How does a small protein grip a surface where hydrophobic side chains lie scattered among serines and charged residues? This site on a bacterial Rrf2 family transcriptional regulator poses that problem across a helix and a neighboring strand and loop. A binder has to cover the nonpolar patches while compensating the polar groups for the water they lose.

The target sequence: MQITRQADYAVRAVLYLARLGPNQRAATSHVAHEQRIPPSFLAKIISQLSIAGLLHTSRGARGGVSLAREAKEITLLDVVEAIDGPILLNECVGEKGMCAFADECPLKPIWCEAQETLVRRLKDTKFDQLVNGHSS

The starting design, a 63-residue minibinder: SFRRALREADDNTAFYRVNYDYARQYGGSAEAIETLRRYLAGEDVDFDDLVEAAKEMYRRYGQ

Predicted complex (target, then binder):
């Protein structure tokens, strides 16, 4: 399983905005330039993040993007799921009954535990932690 | 559904095509429809205007 490129770009965008500080806006094109986000995905990514309640956007002369929540209230999981939807390691962990071995598979508990660990790690990682970098 | 179609869209064009089709079939503000049409026709549009159009469509059809 790999985080998609679009989810990675979205994480970069949110991190950039978090580093600007509270109540700061940036033009959408400036965010894309600074974070090297391809134009073919940019508007989609910003739309998905705004729809998920992670960014504020507006148009016109006072337009741009800003965080809709404090950086300490935004998790890596929030951003990844806004773009990619729920994280699934494989079909066995997804919808119940989709795996041919669902009831007796010795591997399913292992995959479920691995996914739970991944999801918990992403949910526990907040953007204010990432702005400050490593604690000294 | 609208939410599923948005999630399955692979790029900007596919994403805003879904928005435009819903706006034409089920309704949208004149501003959102024109912004989406111009974008899909290959015209330069402000990305913030595209985002506002998508937010409007989500408010209407994403519930």
């Amino acid at each position: 399983m790999q985080i998609t490129r679009q989810a990675d770009y979205a994480v970069r965008a949110v991190l950039y905005l978090a580093r600007l500080g509270p109540n700061q806006r940036a033009a959408t094109s400036h965010v894309a330039h600074e974070q090297r986000i391809p134009p073919s995905f940019l508007a989609k990514i910003i739309s998905q993040l705004s729809i998920a309640g992670l960014l504020h956007t507006s148009r016109g002369a006072r337009g741009g993007v800003s965080l809709a929540r404090e950086a300490k209230e935004i998790t890596l999981l929030d951003v990844v799921e806004a773009i990619d939807g729920p994280i699934l390691l494989n079909e066995c962990v997804g919808e119940k009954g989709m795996c041919a071995f669902a009831d007796e598979c010795p591997l399913k508990p292992i995959w479920c535990e691995a996914q739970e660990t991944l999801v918990r790690r992403l949910k526990d990682t907040k953007f204010d932690q990432l702005v400050n970098g490593h604690s000294s | 559904s609208f939410r599923r179609a948005l999630r399955e869209a692979d790029d900007n064009t596919a994403f805003y095509r879904v928005n435009y089709d819903y706006a034409r079939q089920y309704g949208g503000s004149a501003e959102a429809i024109e912004t989406l049409r111009r974008y899909l026709a290959g015209e330069d549009v402000d990305f913030d205007d595209l985002v506002e159009a998508a937010k409007e469509m989500y408010r209407r059809y994403g519930q």

All structures and outcomes here are computed rather than measured, and real binding may differ.

The binder meets the site mainly through its second and fourth helices. Each candidate makes substitutions in the current lead, the best binder so far, which at first is the starting design.

## Positions 15, 48, 49 and 54

The binder with Phe15 to Tyr, Asp48 to Asn, Asp49 to Ser and Ala54 to Glu is expected to bind far less avidly than the current lead. No reliable pose emerges. Both aspartates lie by the target's Arg59, so neutralizing them may remove an attraction, while Glu54 brings charge near the target's nonpolar Ile51. The effects cannot be separated.

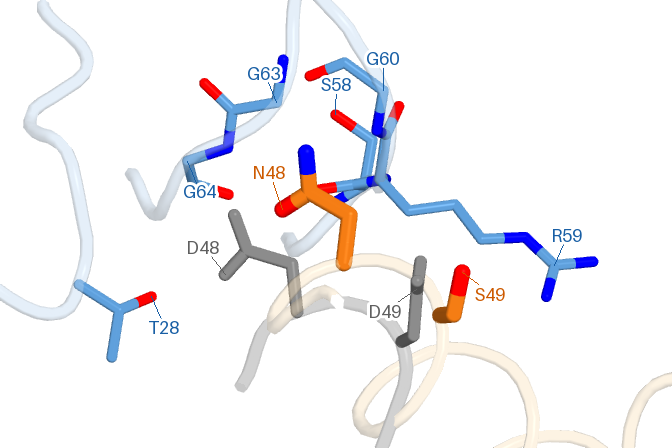
Asp48 to Asn and Asp49 to Ser are overlaid on the lead's pose, with old side chains gray, new ones orange and target residues, including Ser58 and Arg59, blue. Only one of the repeated predictions is pictured each time, with dashes for its possible hydrogen bonds; the description keeps to bonds found in a majority of the models.

## Threonine at 51

The Val51 to Thr variant loses a great deal of predicted affinity. Valine rests against the target's Ser47 and Thr57, whereas the variant cannot be placed with confidence. Threonine has nearly the same shape but trades a methyl for a hydroxyl, suggesting that this spot needs nonpolar surface despite its polar neighbors.

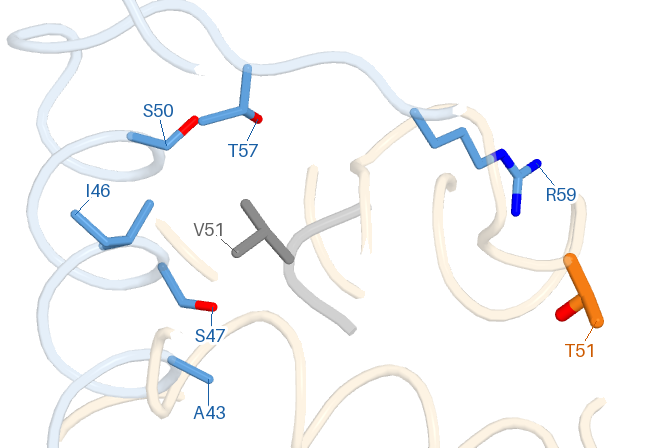
Val51 to Thr is overlaid on the lead's pose near target Ile46, Ser47 and Thr57.

## Isoleucine at 15

According to the prediction, Phe15 to Ile makes the binder much worse at holding the target. The phenyl ring lies across the target's Lys44, Ser47 and Gln48, and without it no dependable complex appears. A shorter, branched side chain probably cannot cover that stretch of helix.

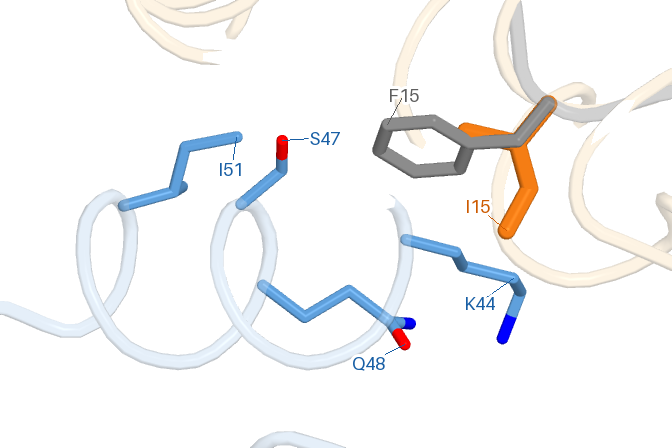
Phe15 to Ile is set on the lead's pose beside target Lys44, Ser47 and Gln48.

## Leucine at 51

For Val51 to Leu, computed binding is about steady. Leucine keeps the contacts with the target's Ser47 and Thr57 and also reaches its Ser50. Elsewhere, binder Asp46 gains a salt bridge to target Arg59, and binder Lys55 a hydrogen bond to target Ser50. A larger nonpolar group apparently fits, but the added contacts bring no clear advantage, so Val51 stays.

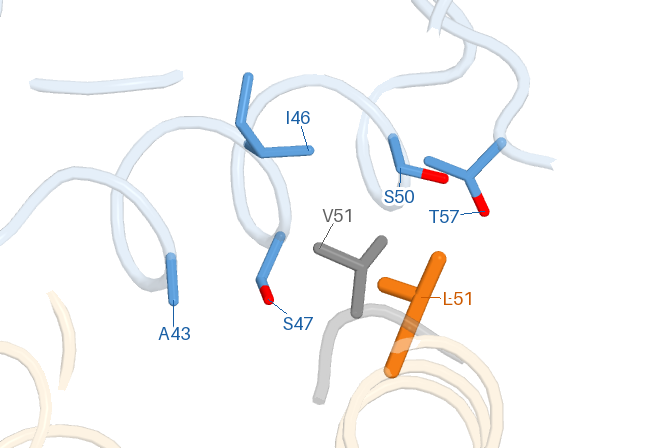
Val51 to Leu is shown with target Ser47, Ser50 and Thr57.

## Positions 19 and 47

The binder with Asn19 to Gln and Phe47 to Leu is predicted to bind more avidly than the current lead. The pose shifts: Phe47 touches the target's Thr28 and Ala43, while Leu47 meets its Thr28, Ser29 and Pro39. The binder's Asn12 and Tyr16 form new hydrogen bonds to target Ser40, as Asn12 gives up others to the target backbone.

Position 19 has no lasting target contact in either form, making leucine the likelier cause, though it is not tested alone. Both substitutions are carried forward.

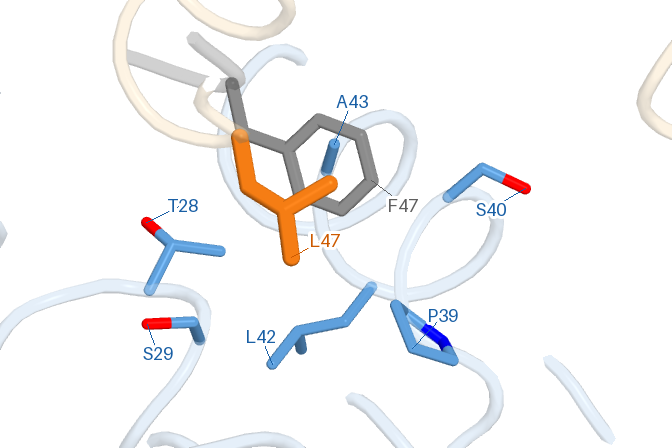
Phe47 to Leu appears among target Thr28, Ser29, Pro39 and Ala43.

## Positions 12, 15, 48 and 49

The variant with Asn12 to Arg, Phe15 to Ile, Asp48 to Glu and Asp49 to Glu loses much of its modelled affinity. Its placement is unresolved. In the lead, binder Asn12 and Asp48 hydrogen-bond to target Ser40 and Thr28 respectively, and binder Asp49 pairs with target Arg59. Longer side chains may overshoot these partners, and Ile15 has already fared badly alone.

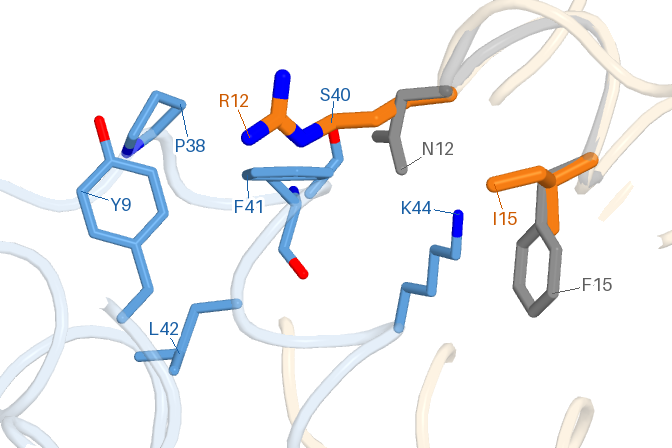
Asn12 to Arg and Phe15 to Ile are overlaid on the lead's pose near target Ser40, Phe41 and Lys44.

## Positions 50 and 58

In the prediction, Leu50 to Tyr with Tyr58 to Leu leaves the binder far worse at holding the target. The lead's Leu50 sits against target Ala43 and its Tyr58 against target Ile51, but the variant has no convincing pose. Crowding at the first contact or reduced coverage at the second could be responsible.

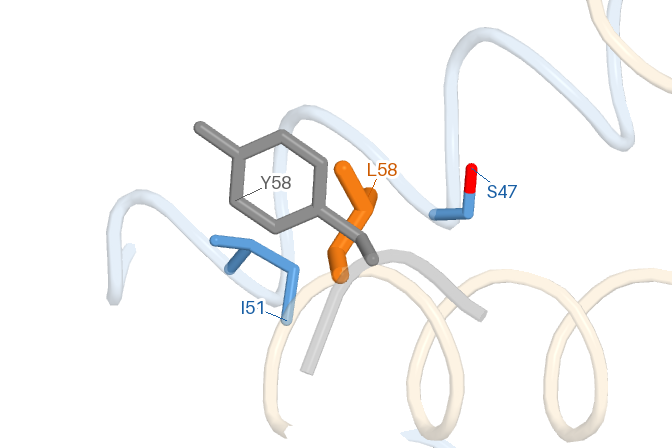
Tyr58 to Leu is shown beside target Ser47 and Ile51.

## Positions 12, 15, 48 and 55

For Asn12 to Asp, Phe15 to Tyr, Asp48 to Phe and Lys55 to Arg, predicted binding is much lower. With no trustworthy pose, only the old contacts offer clues. Aspartate lacks the amide donor that Asn12 can offer target Ser40, and a phenyl ring cannot replace Asp48's hydrogen bonding to target Thr28. The other changes may disturb packing on the target's Lys44 and bonds to its Ser50 and Thr57.

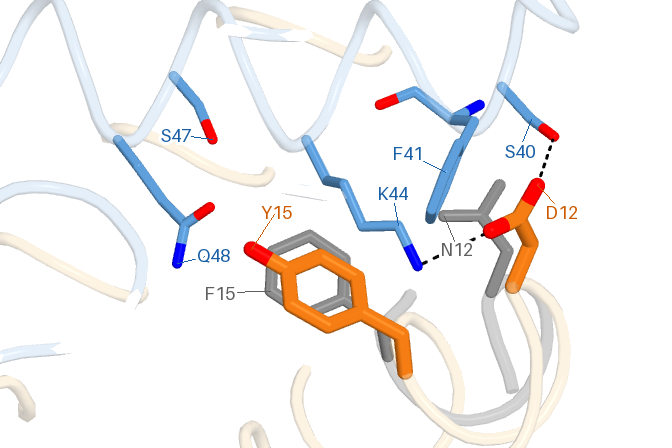
Asn12 to Asp and Phe15 to Tyr appear with target Ser40, Phe41 and Lys44.

## Positions 12, 16, 50 and 52

The binder with Asn12 to Asp, Tyr16 to Thr, Leu50 to Trp and Glu52 to Tyr is expected to bind far less avidly than the current lead. Asp12 touches target Ser40 without hydrogen bonding, Thr16 makes no stable contact, and binder Tyr39 also releases that serine. Tyr52 still meets target Arg59 but lacks glutamate's bond to target Thr57. Trp50 spreads onto target Lys44, which seems too little to offset the lost polar network.

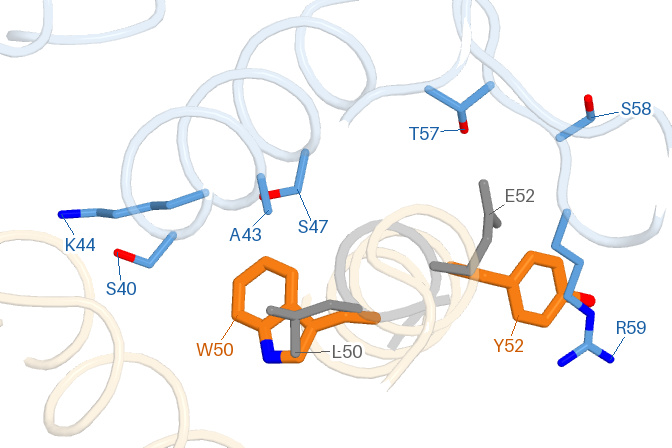
Glu52 to Tyr and Leu50 to Trp are shown with target Ala43, Lys44, Thr57 and Arg59.

## Positions 16, 39, 47 and 48

The variant with Tyr16 to Trp, Tyr39 to His, Leu47 to Ile and Asp48 to Tyr gains predicted affinity. The pose moves again. Ile47 settles on the target's nonpolar Ala43 and Ile46, and Tyr48 exchanges aspartate's bonds to target Thr28 for packing along target Thr57, Ser58 and Arg59. Binder positions 16 and 39 both leave target Ser40: Trp16 lies on target Ala43 and Ser47, while His39 has no persistent contact.

Better packing plausibly outweighs the lost hydrogen bonds, though no single substitution can take the credit. All four enter the current lead.

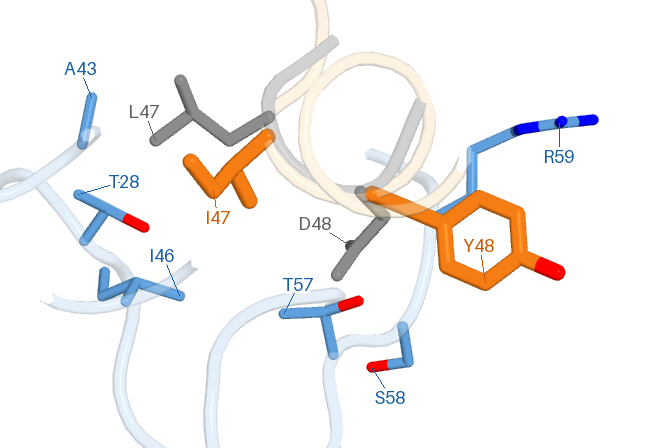
Leu47 to Ile and Asp48 to Tyr are shown near target Ala43, Ile46, Thr57 and Arg59, with the old binder laid onto the new pose.

## Alanine at 55

According to the prediction, Lys55 to Ala makes the binder much worse at holding the target. Lysine leans on target Ser50, a contact alanine does not maintain. Farther away, binder Asn12 loses contacts with target Ser40 and binder Asp46 stops packing against target Arg59, although the binder's Ile47 and Tyr48 gain contacts. The long side chain may help seat the whole binder.

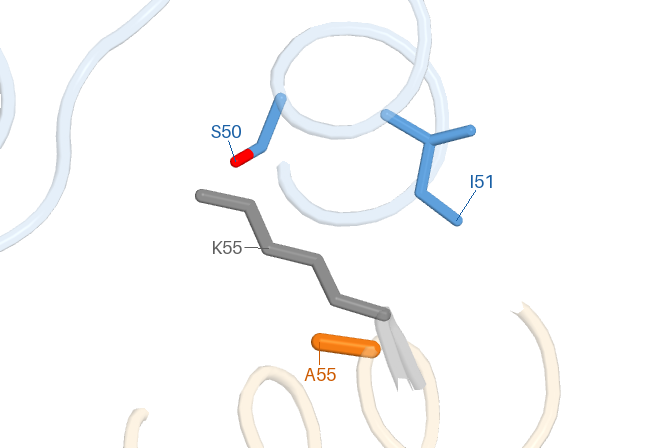
Lys55 to Ala appears beside target Ser50 and Ile51.

## Positions 12, 15, 55 and 58

For Asn12 to Ser, Phe15 to Leu, Lys55 to Arg and Tyr58 to Asn, computed binding is far lower. No clear binding mode remains. The original residues follow the target helix from its Ser40 to its Ile51, so shrinking three and enlarging the other probably upsets the fit in several places.

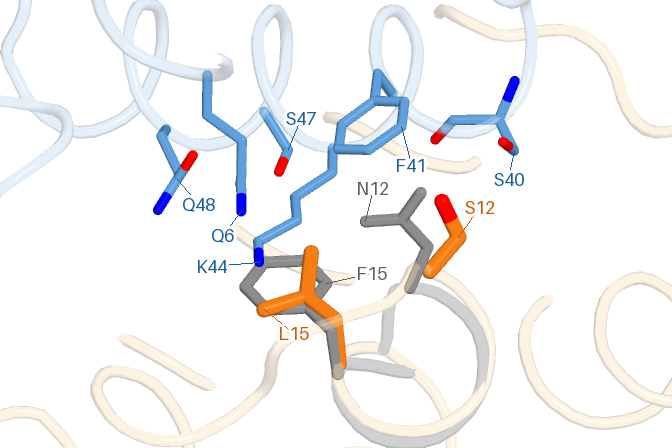
Asn12 to Ser and Phe15 to Leu are set on the lead's pose near target Ser40, Phe41, Lys44 and Gln48.

## Tyrosine at 50

The binder with Leu50 to Tyr is predicted to bind far less avidly than the current lead. Leucine now only grazes target Ala43, whereas tyrosine packs against it. The contacts therefore do not explain the loss, a reminder that touching more of the target need not help.

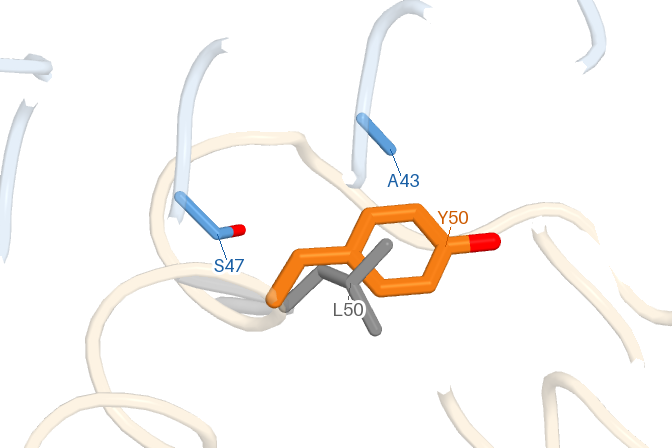
Leu50 to Tyr is shown with target Ala43 and Ser47.

## Positions 12, 15, 46 and 48

The variant with Asn12 to Gln, Phe15 to Met, Asp46 to Gln and Tyr48 to Phe loses affinity sharply in the prediction. Its position on the target is uncertain. Glutamine may misplace the amide that bonds to target Ser40, and methionine offers no ring to target Lys44 and Gln48. Beside target Arg59, the binder also loses Asp46's charge and Tyr48's hydroxyl. Any of these could contribute.

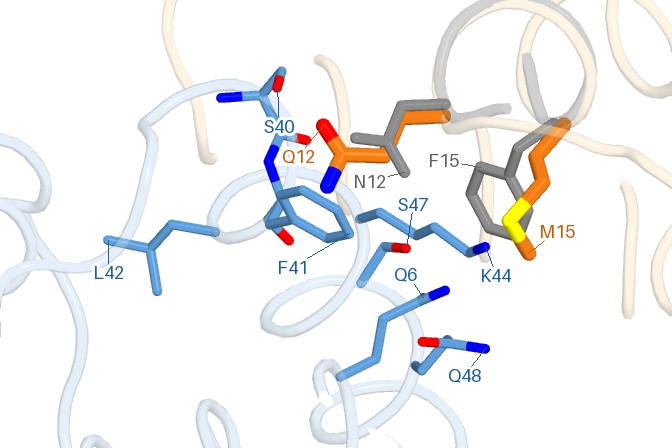
Asn12 to Gln and Phe15 to Met are overlaid on the lead's pose by target Ser40, Phe41, Lys44 and Gln48.

## Positions 47 and 58

As modelled, Ile47 to Tyr with Tyr58 to Asn makes the binder far worse at holding the target. Tyr47 keeps isoleucine's partners and adds target Thr28 and Leu42, and Asn58 still touches target Ile51. However, binder Asp46 lets go of target Arg59 and Gly60, and binder Lys55 of target Ser50. The new ring may displace the helix, and a small amide is probably poor cover for an isoleucine.

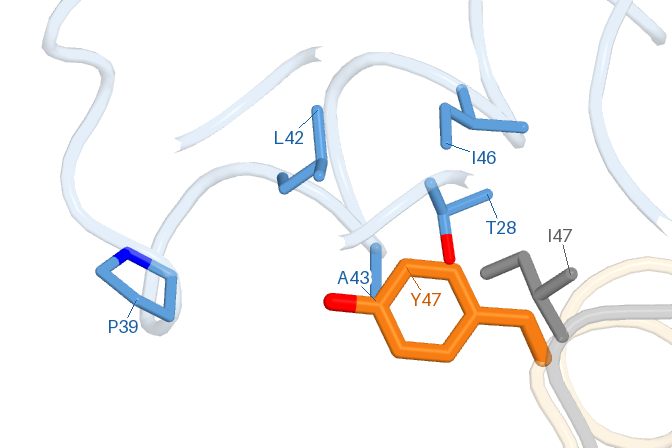
Ile47 to Tyr appears among target Thr28, Leu42, Ala43 and Ile46.

## Phenylalanine at 50

For Leu50 to Phe, predicted binding is much lower. Leucine's light touch on target Ala43 gives way to no consistent contact, and binder Asn12 loses a hydrogen bond to target Ser40. Since tyrosine also fares badly here, aromatic bulk seems a likelier problem than the hydroxyl, perhaps through the binder's own packing.

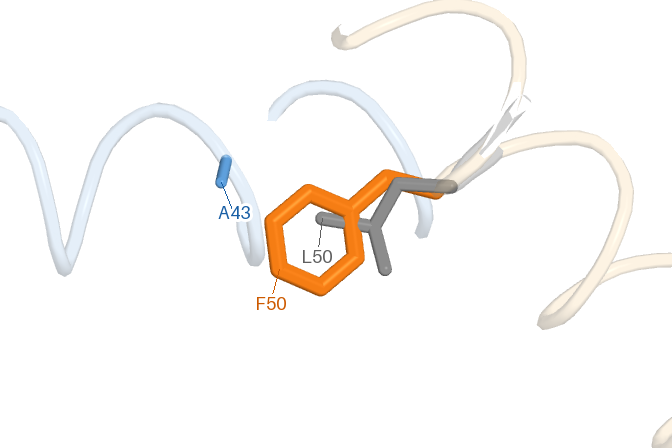
Leu50 to Phe is shown near target Ala43.

## Tyrosine at 12

The binder with Asn12 to Tyr is expected to bind less avidly than the current lead. Tyrosine still rests on target Ser40, but loses asparagine's hydrogen bonds to that residue and its contact with target Phe41. A compact amide appears to suit this spot better than a large ring.

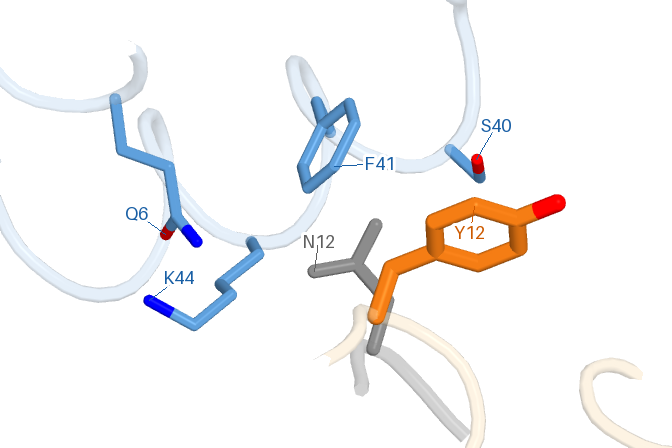
Asn12 to Tyr appears with target Gln6, Ser40, Phe41 and Lys44.

## Tyrosine at 16

The Trp16 to Tyr variant gains predicted affinity. Tryptophan only packs against the target's Ala43 and Ser47, whereas tyrosine stays on that alanine and hydrogen-bonds to both its backbone and the serine. Binder Asp10 regains a backbone bond to target Gln6, and binder Asn12 trades a bond to the side chain of target Ser40 for backbone bonds with target Pro39 and Ser40. A ring tipped with a hydroxyl seems well matched to this mixed surface, and the substitution is kept.

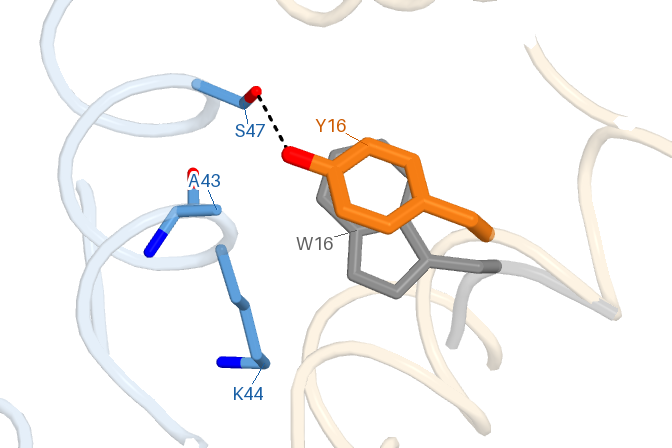
Trp16 to Tyr is shown with target Ala43, Lys44 and Ser47.

## What the target asks of a binder

This last candidate is the best overall: SFRRALREADDNTAFYRVQYDYARQYGGSAEAIETLRRHLAGEDVDIYDLVEAAKEMYRRYGQ

It ranks far above the start and has a confidently predicted interface. Its net substitutions are Asn19 to Gln, Tyr39 to His, Phe47 to Ile and Asp48 to Tyr.

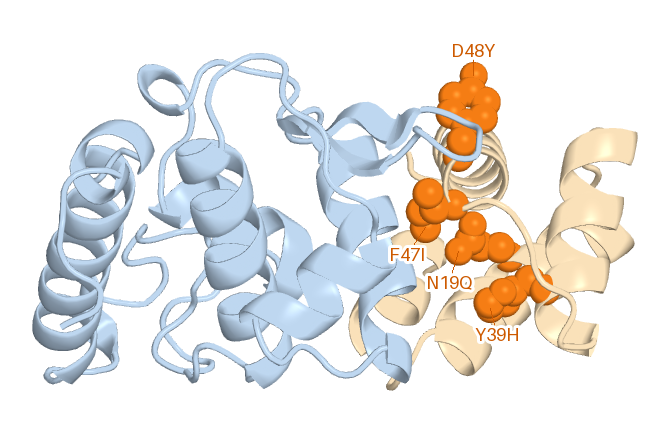
The final complex shows the target in pale blue and the binder in pale orange, with side chains that differ from the start as orange spheres.

On the binder's second helix, the predictions favor a small amide at 12 to bond with the target backbone around Ser40, a phenyl ring at 15 across target Lys44, Ser47 and Gln48, and tyrosine at 16 to combine packing with hydrogen bonding. Single substitutions support each choice.

On the fourth helix, they favor valine or leucine at 51. With less certainty, because the evidence comes from combined substitutions, they favor an aliphatic residue at 47 against target Ala43 and Ile46, tyrosine at 48 along the target strand, and tyrosine at 58 over target Ile51. The binder's Asp46 and Asp49 supply acidic neighbors for target Arg59. Binder Lys55 is preferred to alanine, although it is not among the final design's steady contacts.

The predictions argue against an aromatic ring at binder position 50, a polar replacement at 51, loss of the ring at 15 and loss of the compact amide at 12. They favor side chains that match the local shape and hydrogen bonding over those that merely add contact.